# A nanobody on the strands and loops of a DUF4365 protein

The surface this nanobody covers is a patch of β-strands bordered by loops, on a DUF4365 domain-containing protein from *Rhizobium leguminosarum*. All structures and binding outcomes here come from computation, and none has been measured.

Target sequence: MDVKSSQGTGNAALHYAAWQLSRKGWNVMLTARNSKGSDLFCSNDAETIMFGVQSKGLTKRDPVGLGTNLHNLRSDWWIITIKAKTDAPICYIMTLNEVKELCHHSDPTKSRNGVSSIWLQPAGYDQPQFKEAWHRFETLK

Starting nanobody: DVQLVESGGGLVQPGGSLRLSCAASESPLSDYYIAWYRQGPGEQRELVAVIMPDDGTAYADSVKGRFTISRDNAKNMVYLLMSNLRPEDTAVYYCNRWRGSPWGQGTQVTVSS

Computed backbone of the complex, before any changes:
């Protein structure tokens, strides 16, 4: 897979999510390149609400790779953007708990090192309650 | 509330470097969003950098590429490494938990030739 192509999809999704959050009234800061954890830091004007966002971008309705250890997943909010390089991306807003609850482990006997991979399949994220559910950030305390 | 204590400020020439420290005695700083702010003469306090519990970091545009926030969990310290300092970086610098520690006394950074 071309690293440049994969980076472009992720960048498109990240900036689209940042634009959507900004337009909806959040102060949005992109996290530093090579930092761990969330891709975005968001806050309200009063600085009484803050949250981090993990952004995942896909060119089409594909599985999201989550690595091999759920404890490495750190950001409390996830935005999965499909059709990220088109005029009409679609975003799914999920909590970390929902990502962990709905993910699947691959068959370890089919992996190169015998370790199960963790995936969030489209059936997990492509649900009405997550689709374009930007209002969910307003329930933060 | 936990009091955070800033240190490491001083007088430095333009282009110089300083490392500020943020310490707490009782709470793991790793559990919180920790931010550095600064307030110049006659100015409002502004956010400079933040480090999240997930170790993500973000910076104000005015300091990107020059300042680095970091955390040492074993020492329960958060740092702000400031490089290539400019006269406009002159300010009192404060660290705070985003969820409302009392403000400390801050640490003065003065950049002057």
């Amino acid at each position: 897979m071309d690293v440049k192509s994969s980076q472009g999809t992720g960048n498109a999704a990240l900036h689209y999510a940042a634009w959507q959050l900004s337009r909806k009234g959040w102060n949005v800061m992109l996290t530093a390149r090579n930092s761990k954890g969330s891709d975005l830091f968001c806050s309200n004007d009063a600085e009484t609400i803050m949250f981090g966002v993990q952004s995942k971008g896909l060119t089409k309705r594909d599985p999201v790779g989550l690595g091999t250890n759920l404890h490495n997943l750190r950001s409390d909010w996830w935005i999965i953007t499909i059709k990220a390089k088109t005029d009409a991306p679609i975003c799914y807003i999920m909590t970390l708990n929902e990502v962990k609850e709905l993910c699947h482990h691959s068959d370890p006997t089919k992996s190169r090192n015998g370790v199960s991979s963790i995936w969030l399949q489209p059936a997990g994220y492509d649900q009405p309650q997550f689709k374009e559910a930007w209002h969910r950030f307003e329930t933060l305390k | 509330d936990v009091q955070l204590v800033e240190s490491g400020g001083g007088l430095v020439q333009p282009g110089g470097s300083l490392r500020l420290s943020c310490a707490a005695s009782e709470s793991p700083l790793s559990d919180y969003y920790i931010a550095w702010y600064r307030q110049g003469p006659g100015e409002q306090r502004e956010l400079v950098a933040v480090i999240m519990p997930d170790d993500g970091t973000a910076y104000a545009d005015s300091v990107k590429g020059r300042f680095t926030i970091s955390r040492d969990n074993a020492k329960n310290m958060v740092y702000l490494l400031m490089s290539n300092l400019r006269p406009e970086d002159t300010a009192v610098y404060y660290c705070n938990r985003w969820r409302g520690s009392p403000w400390g006394q801050g640490t003065q950074v003065t950049v002057s030739s």

Numbering runs sequentially along each chain, without an antibody scheme. The target's strands present hydrophobic M29, F41 and M50, and its loops supply A32, S35 through S38, E47 and R74. Each mutant alters the working design, the best nanobody so far.

## CDR2 and CDR3

What happens with D to A at position 55 and R to E at position 99? The mutant ranks lower than the starting design. Alanine gives up CDR2's salt bridge to target R74, a plausible cause, while CDR3 residue 99 only grazes the target with either charge.

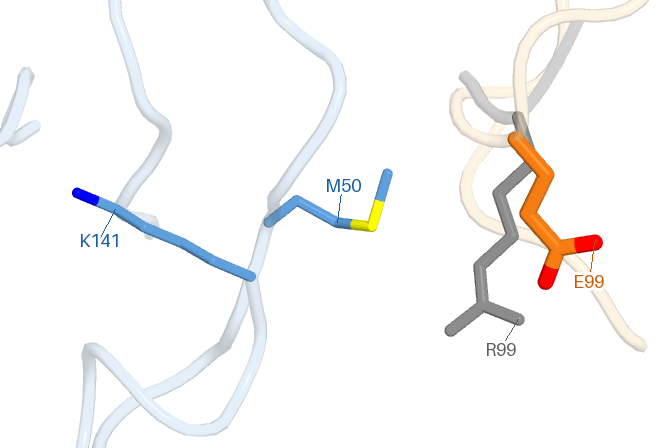
R to E at position 99, with the old side chain gray, the new one orange, and target M50 and K141 blue. The close-ups each come from a single predicted structure, whose polar contacts are dashed; the text follows the consensus of the predictions, so the two can differ.

How about G to L at position 56 with R to K at position 99? Predicted binding is greatly reduced, and no reliable pose emerges. Binder G56 makes a backbone hydrogen bond with target K36, and leucine may be too bulky for that close approach.

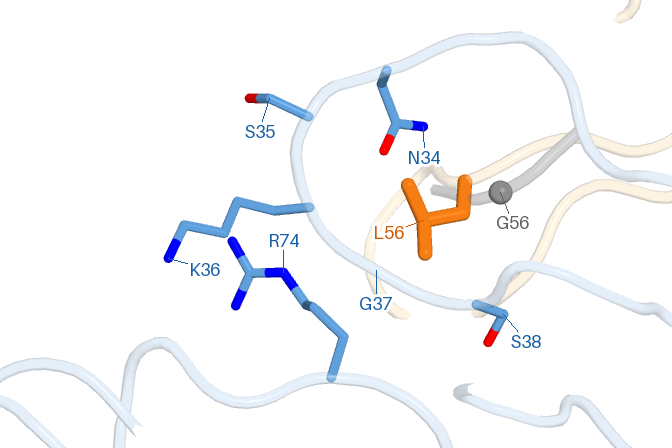
G to L at position 56, near target K36, G37 and S38.

What follows from W to Y at position 98 and R to G at position 99? This mutant ranks far higher and becomes the working design. Tryptophan rests only on target M50, whereas tyrosine also reaches F41, S43 and E47 and hydrogen-bonds to S43. A ring with a hydroxyl seems suited to this partly polar patch, though glycine, hardly in contact itself, may help CDR3 settle.

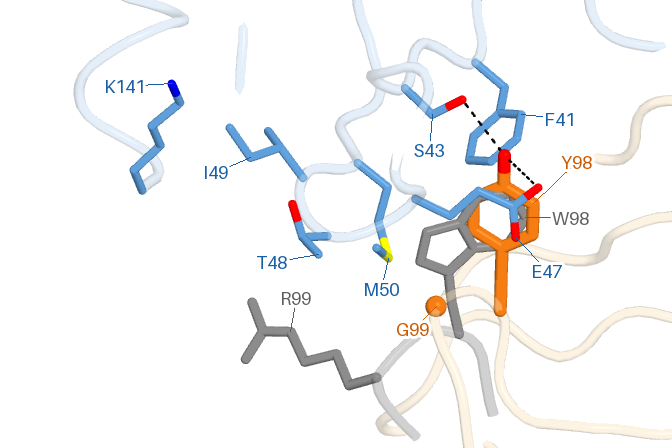
W to Y at position 98 and R to G at position 99, with target F41, S43, E47 and M50.

## The hydrophobic strands and their rim

What comes of Y to P at position 33 with D to W at position 54? The calculation strongly disfavors the pair and cannot place it confidently. Proline removes the CDR1 ring lying on target F41 and M50. Tryptophan replaces a small CDR2 aspartate that hydrogen-bonds to target S38 and sits against G37 and R74. Either loss could be responsible.

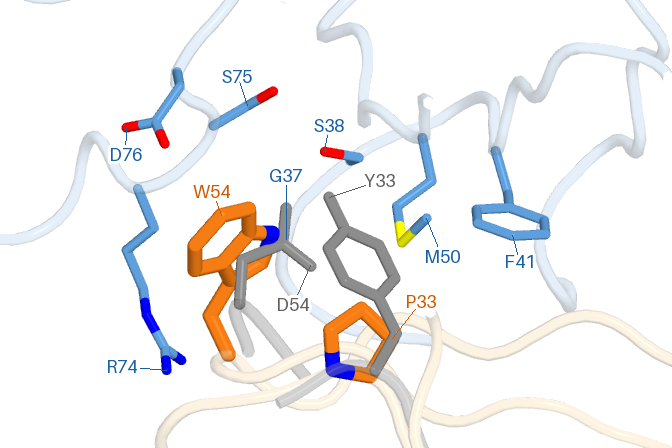
Y to P at position 33 and D to W at position 54, overlaid on the earlier pose by target S38, F41, M50 and R74.

And G to L at position 56 with Y to L at position 98? The mutant scores far below the working design, with no dependable pose. Possible crowding near target K36 now comes with the loss of tyrosine's hydrogen bond to target S43.

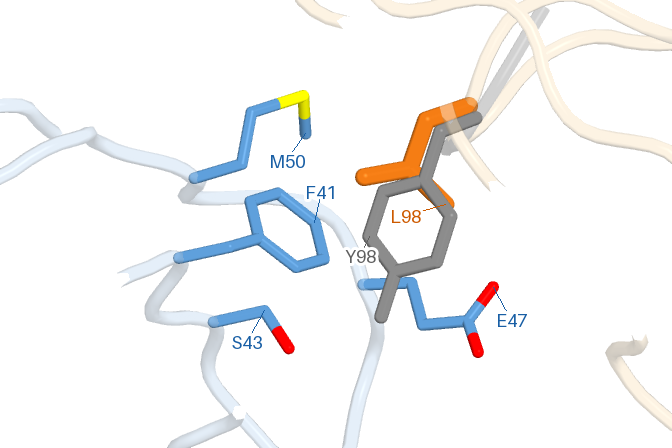
Y to L at position 98, overlaid on the earlier pose by target F41, S43, E47 and M50.

Where do Y to H at position 33 and T to D at position 57 lead? Predicted binding is reduced. Histidine still contacts target F41 and M50, and aspartate keeps the backbone bond to target A32 while adding hydrogen bonds to S35. Binder A58 gains target T31, but binder D55 loses its salt bridge to R74, which may outweigh the gains.

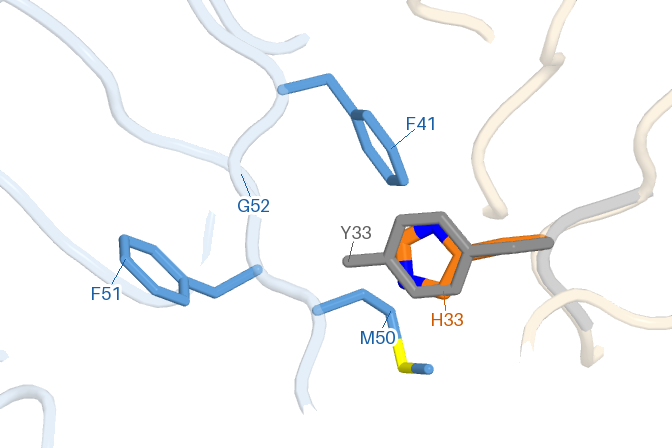
Y to H at position 33, with target F41 and M50.

What about P to F at position 28 and M to L at position 52? The pair ranks higher, and both substitutions carry forward. Residue 28 in CDR1 has no lasting target contact before or after. Leucine in CDR2 keeps methionine's contact with target F41 but drops S38, so the contacts do not explain the gain.

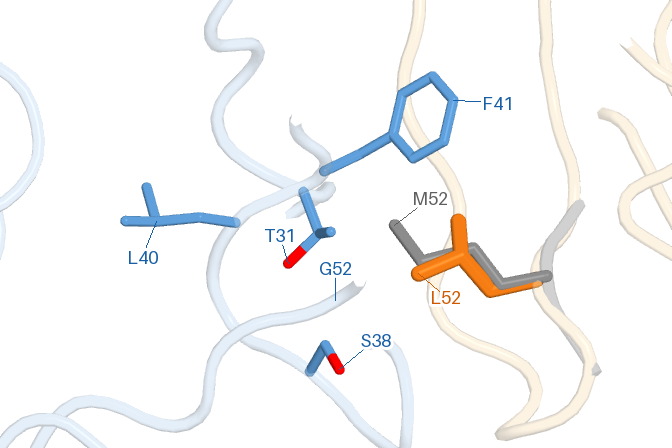
M to L at position 52, with target S38 and F41.

How does V to S at position 50 fare with D to Q at position 54? It is predicted to diminish binding sharply, leaving the pose uncertain. Serine puts a polar group where CDR2's valine meets target F41. Glutamine, longer than aspartate and uncharged, may fit poorly between target S38 and R74.

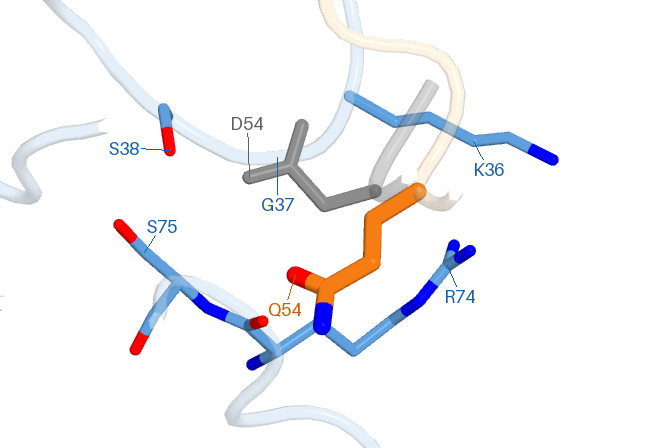
D to Q at position 54, overlaid on the earlier pose by target G37, S38 and R74.

What do I to N at position 34 and T to L at position 57 do? Predicted binding is improved, and both join the working design. Leucine retains the backbone bond to target A32 and now leans on S35, while binder A58 gains target F41. This added packing may be the reason, although CDR1 residue 34, without steady contact in either form, could act indirectly.

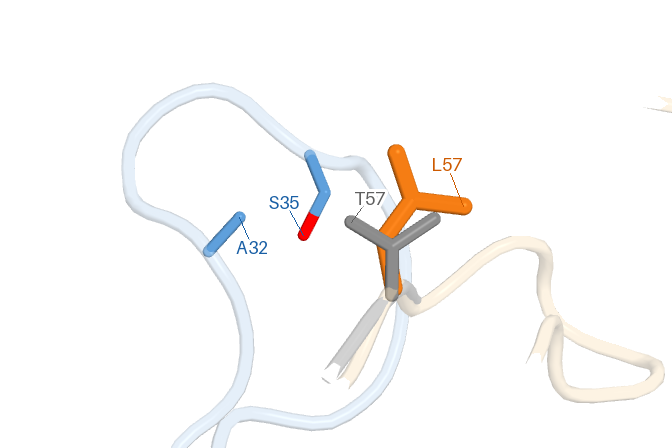
T to L at position 57, with target A32 and S35.

## Along CDR2 and its neighbors

What of P to M at position 53 with Y to A at position 98? The mutant ranks far lower and has no trustworthy pose. Alanine cannot span tyrosine's patch around target S43. The proline only brushes target R74, but it may hold CDR2 in shape.

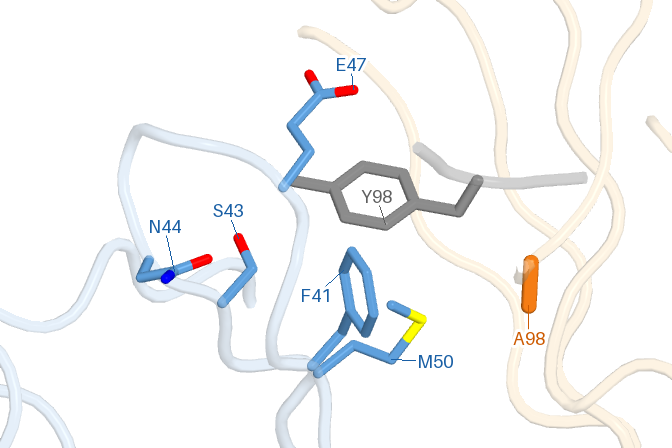
Y to A at position 98, overlaid on the earlier pose by target F41, S43, E47 and M50.

What if L to S at position 52 accompanies L to T at position 57? Predicted binding falls steeply, and the docking becomes unreliable. The leucines being replaced touch target F41 and S35, respectively. Since earlier designs dock with threonine at 57, suspicion falls mainly on serine beside the hydrophobic F41.

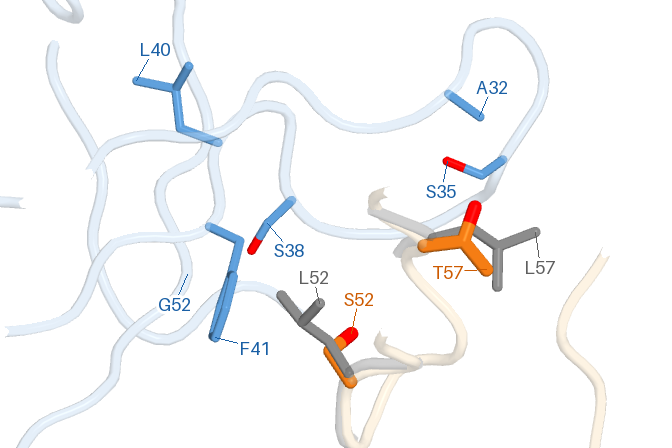
L to S at position 52 and L to T at position 57, overlaid on the earlier pose by target A32, S35 and F41.

How do G to S at position 56 and Y to G at position 98 compare? They score below the working design. Serine trades the backbone bond to target K36 for contact with T31 and a hydrogen bond to the S38 backbone, while glycine merely skims target E47 and M50. Other contacts shift: binder L57 leaves target S35, and the binder's framework Y37 touches target E47 instead of hydrogen-bonding to it. A pose survives, so docking does not strictly require tyrosine at 98.

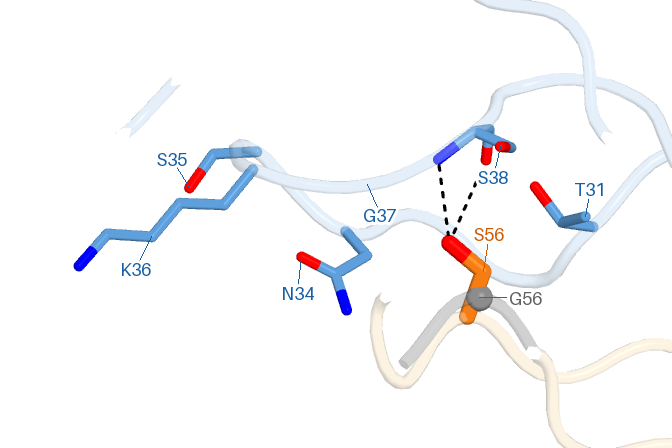
G to S at position 56, with target T31, K36 and S38.

What results from D to Q at position 54 and G to Y at position 56? The pair is heavily disfavored by the calculation, with no convincing pose. Both original residues hydrogen-bond to the target's K36 to S38 loop, and larger replacements probably disrupt that fit.

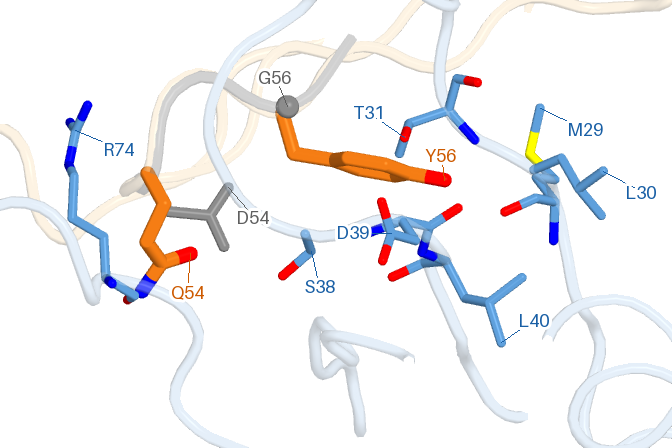
D to Q at position 54 and G to Y at position 56, overlaid on the earlier pose by target T31, S38 and R74.

And L to I at position 52 with A to M at position 58? This mutant ranks far lower and cannot be placed reliably. Leucine lies against target F41, and alanine against M29 and F41. Both replacements are hydrophobic, which suggests a problem of shape: isoleucine branches nearer the backbone, and methionine needs more room.

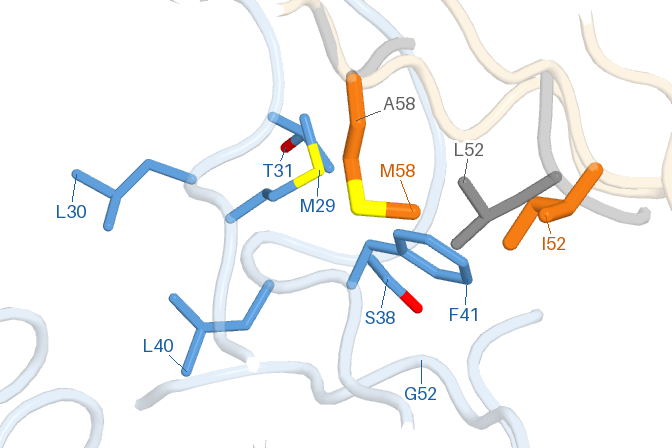
L to I at position 52 and A to M at position 58, overlaid on the earlier pose by target M29 and F41.

What is the effect of G to D at position 56 with Y to F at position 98? Predicted binding is much reduced, and the pose is unresolved. Phenylalanine lacks the hydroxyl for bonding to target S43, and aspartate adds a side chain where glycine approaches target K36.

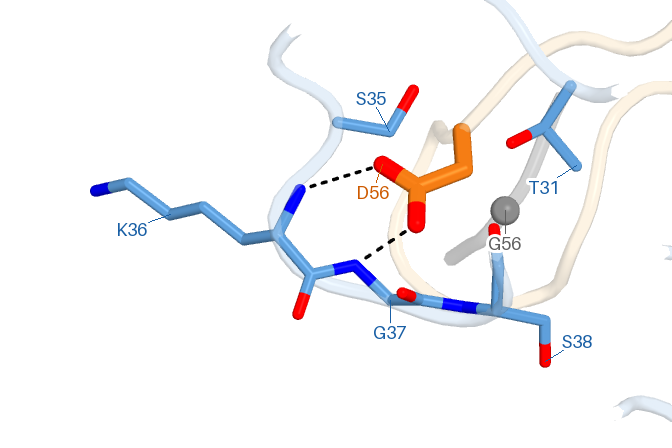
G to D at position 56, with target S35, K36 and S38.

How does G to D at position 56 behave alongside S to G at position 101? It too scores far below the working design, without a credible pose. Binder S101 in CDR3 makes no steady contact, so the shared aspartate is the likelier cause, perhaps by distorting the backbone that meets target K36.

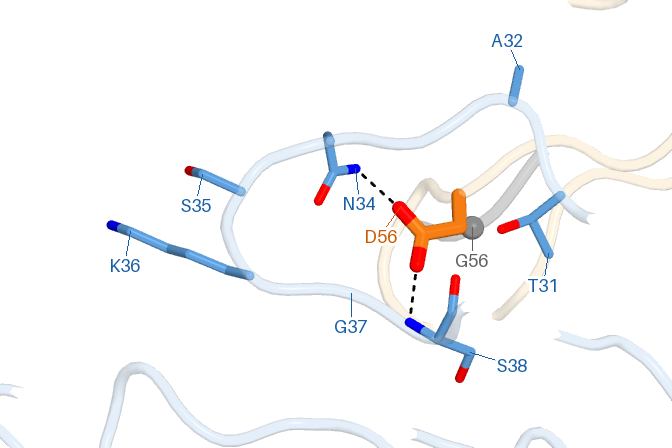
G to D at position 56, with target N34, K36 and G37.

What about Y to W at position 33 and D to Y at position 54? Together they are predicted to diminish binding greatly, and no clear pose forms. Tryptophan may overfill the space by target F41 and M50, while tyrosine removes the carboxylate that bonds to target S38.

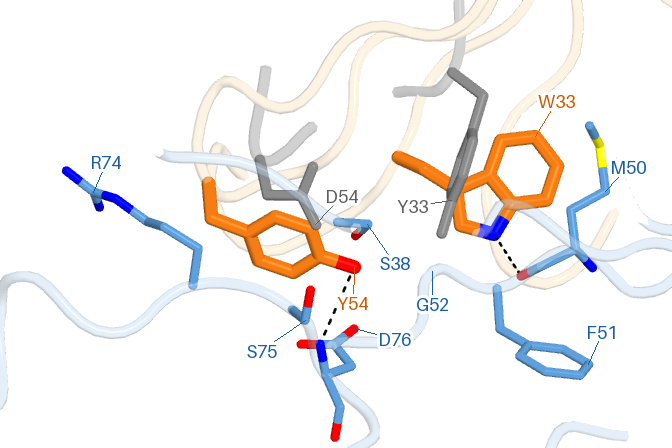
Y to W at position 33 and D to Y at position 54, with target S38, M50 and R74.

## The whole interface

The best design ranks far higher than the start and has a confidently predicted interface. It carries F28, N34, L52, L57, Y98 and G99, which arrive in pairs, so none earns sole credit.

Final nanobody: DVQLVESGGGLVQPGGSLRLSCAASESFLSDYYNAWYRQGPGEQRELVAVILPDDGLAYADSVKGRFTISRDNAKNMVYLLMSNLRPEDTAVYYCNRYGGSPWGQGTQVTVSS

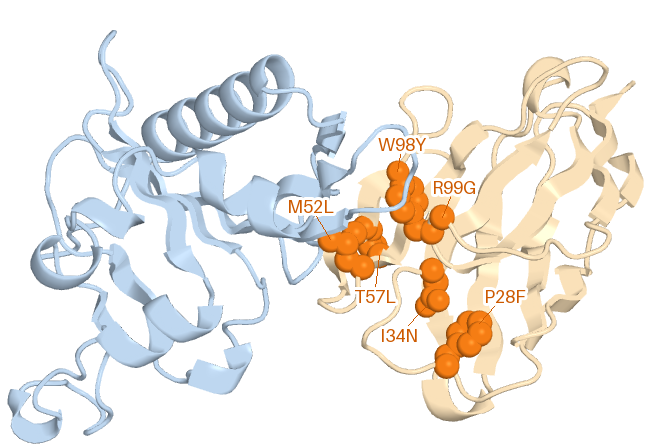
The final complex, with the target pale blue, the binder pale orange and side chains that differ from the start as orange spheres.

Over the target's M29, F41 and M50, the predictions favor closely fitted hydrophobic side chains: binder Y33, V50, L52 and a small A58. They favor tyrosine at 98, covering target F41 and M50 and bonding to S43, with binder Y37 bonding to target E47 nearby.

Along the target's loops, they favor a short, acidic binder D54 at target S38, binder D55 paired with target R74, and glycine at 56 for the backbone bond to target K36. Leucine at 57 adds packing against target S35 while keeping its backbone bond to A32.

Judging from paired substitutions, the changes to avoid are a side chain at 56, added bulk at 54 or 58, serine at 50 or 52, replacement of either Y33 or Y98, and loss of the salt bridge to target R74.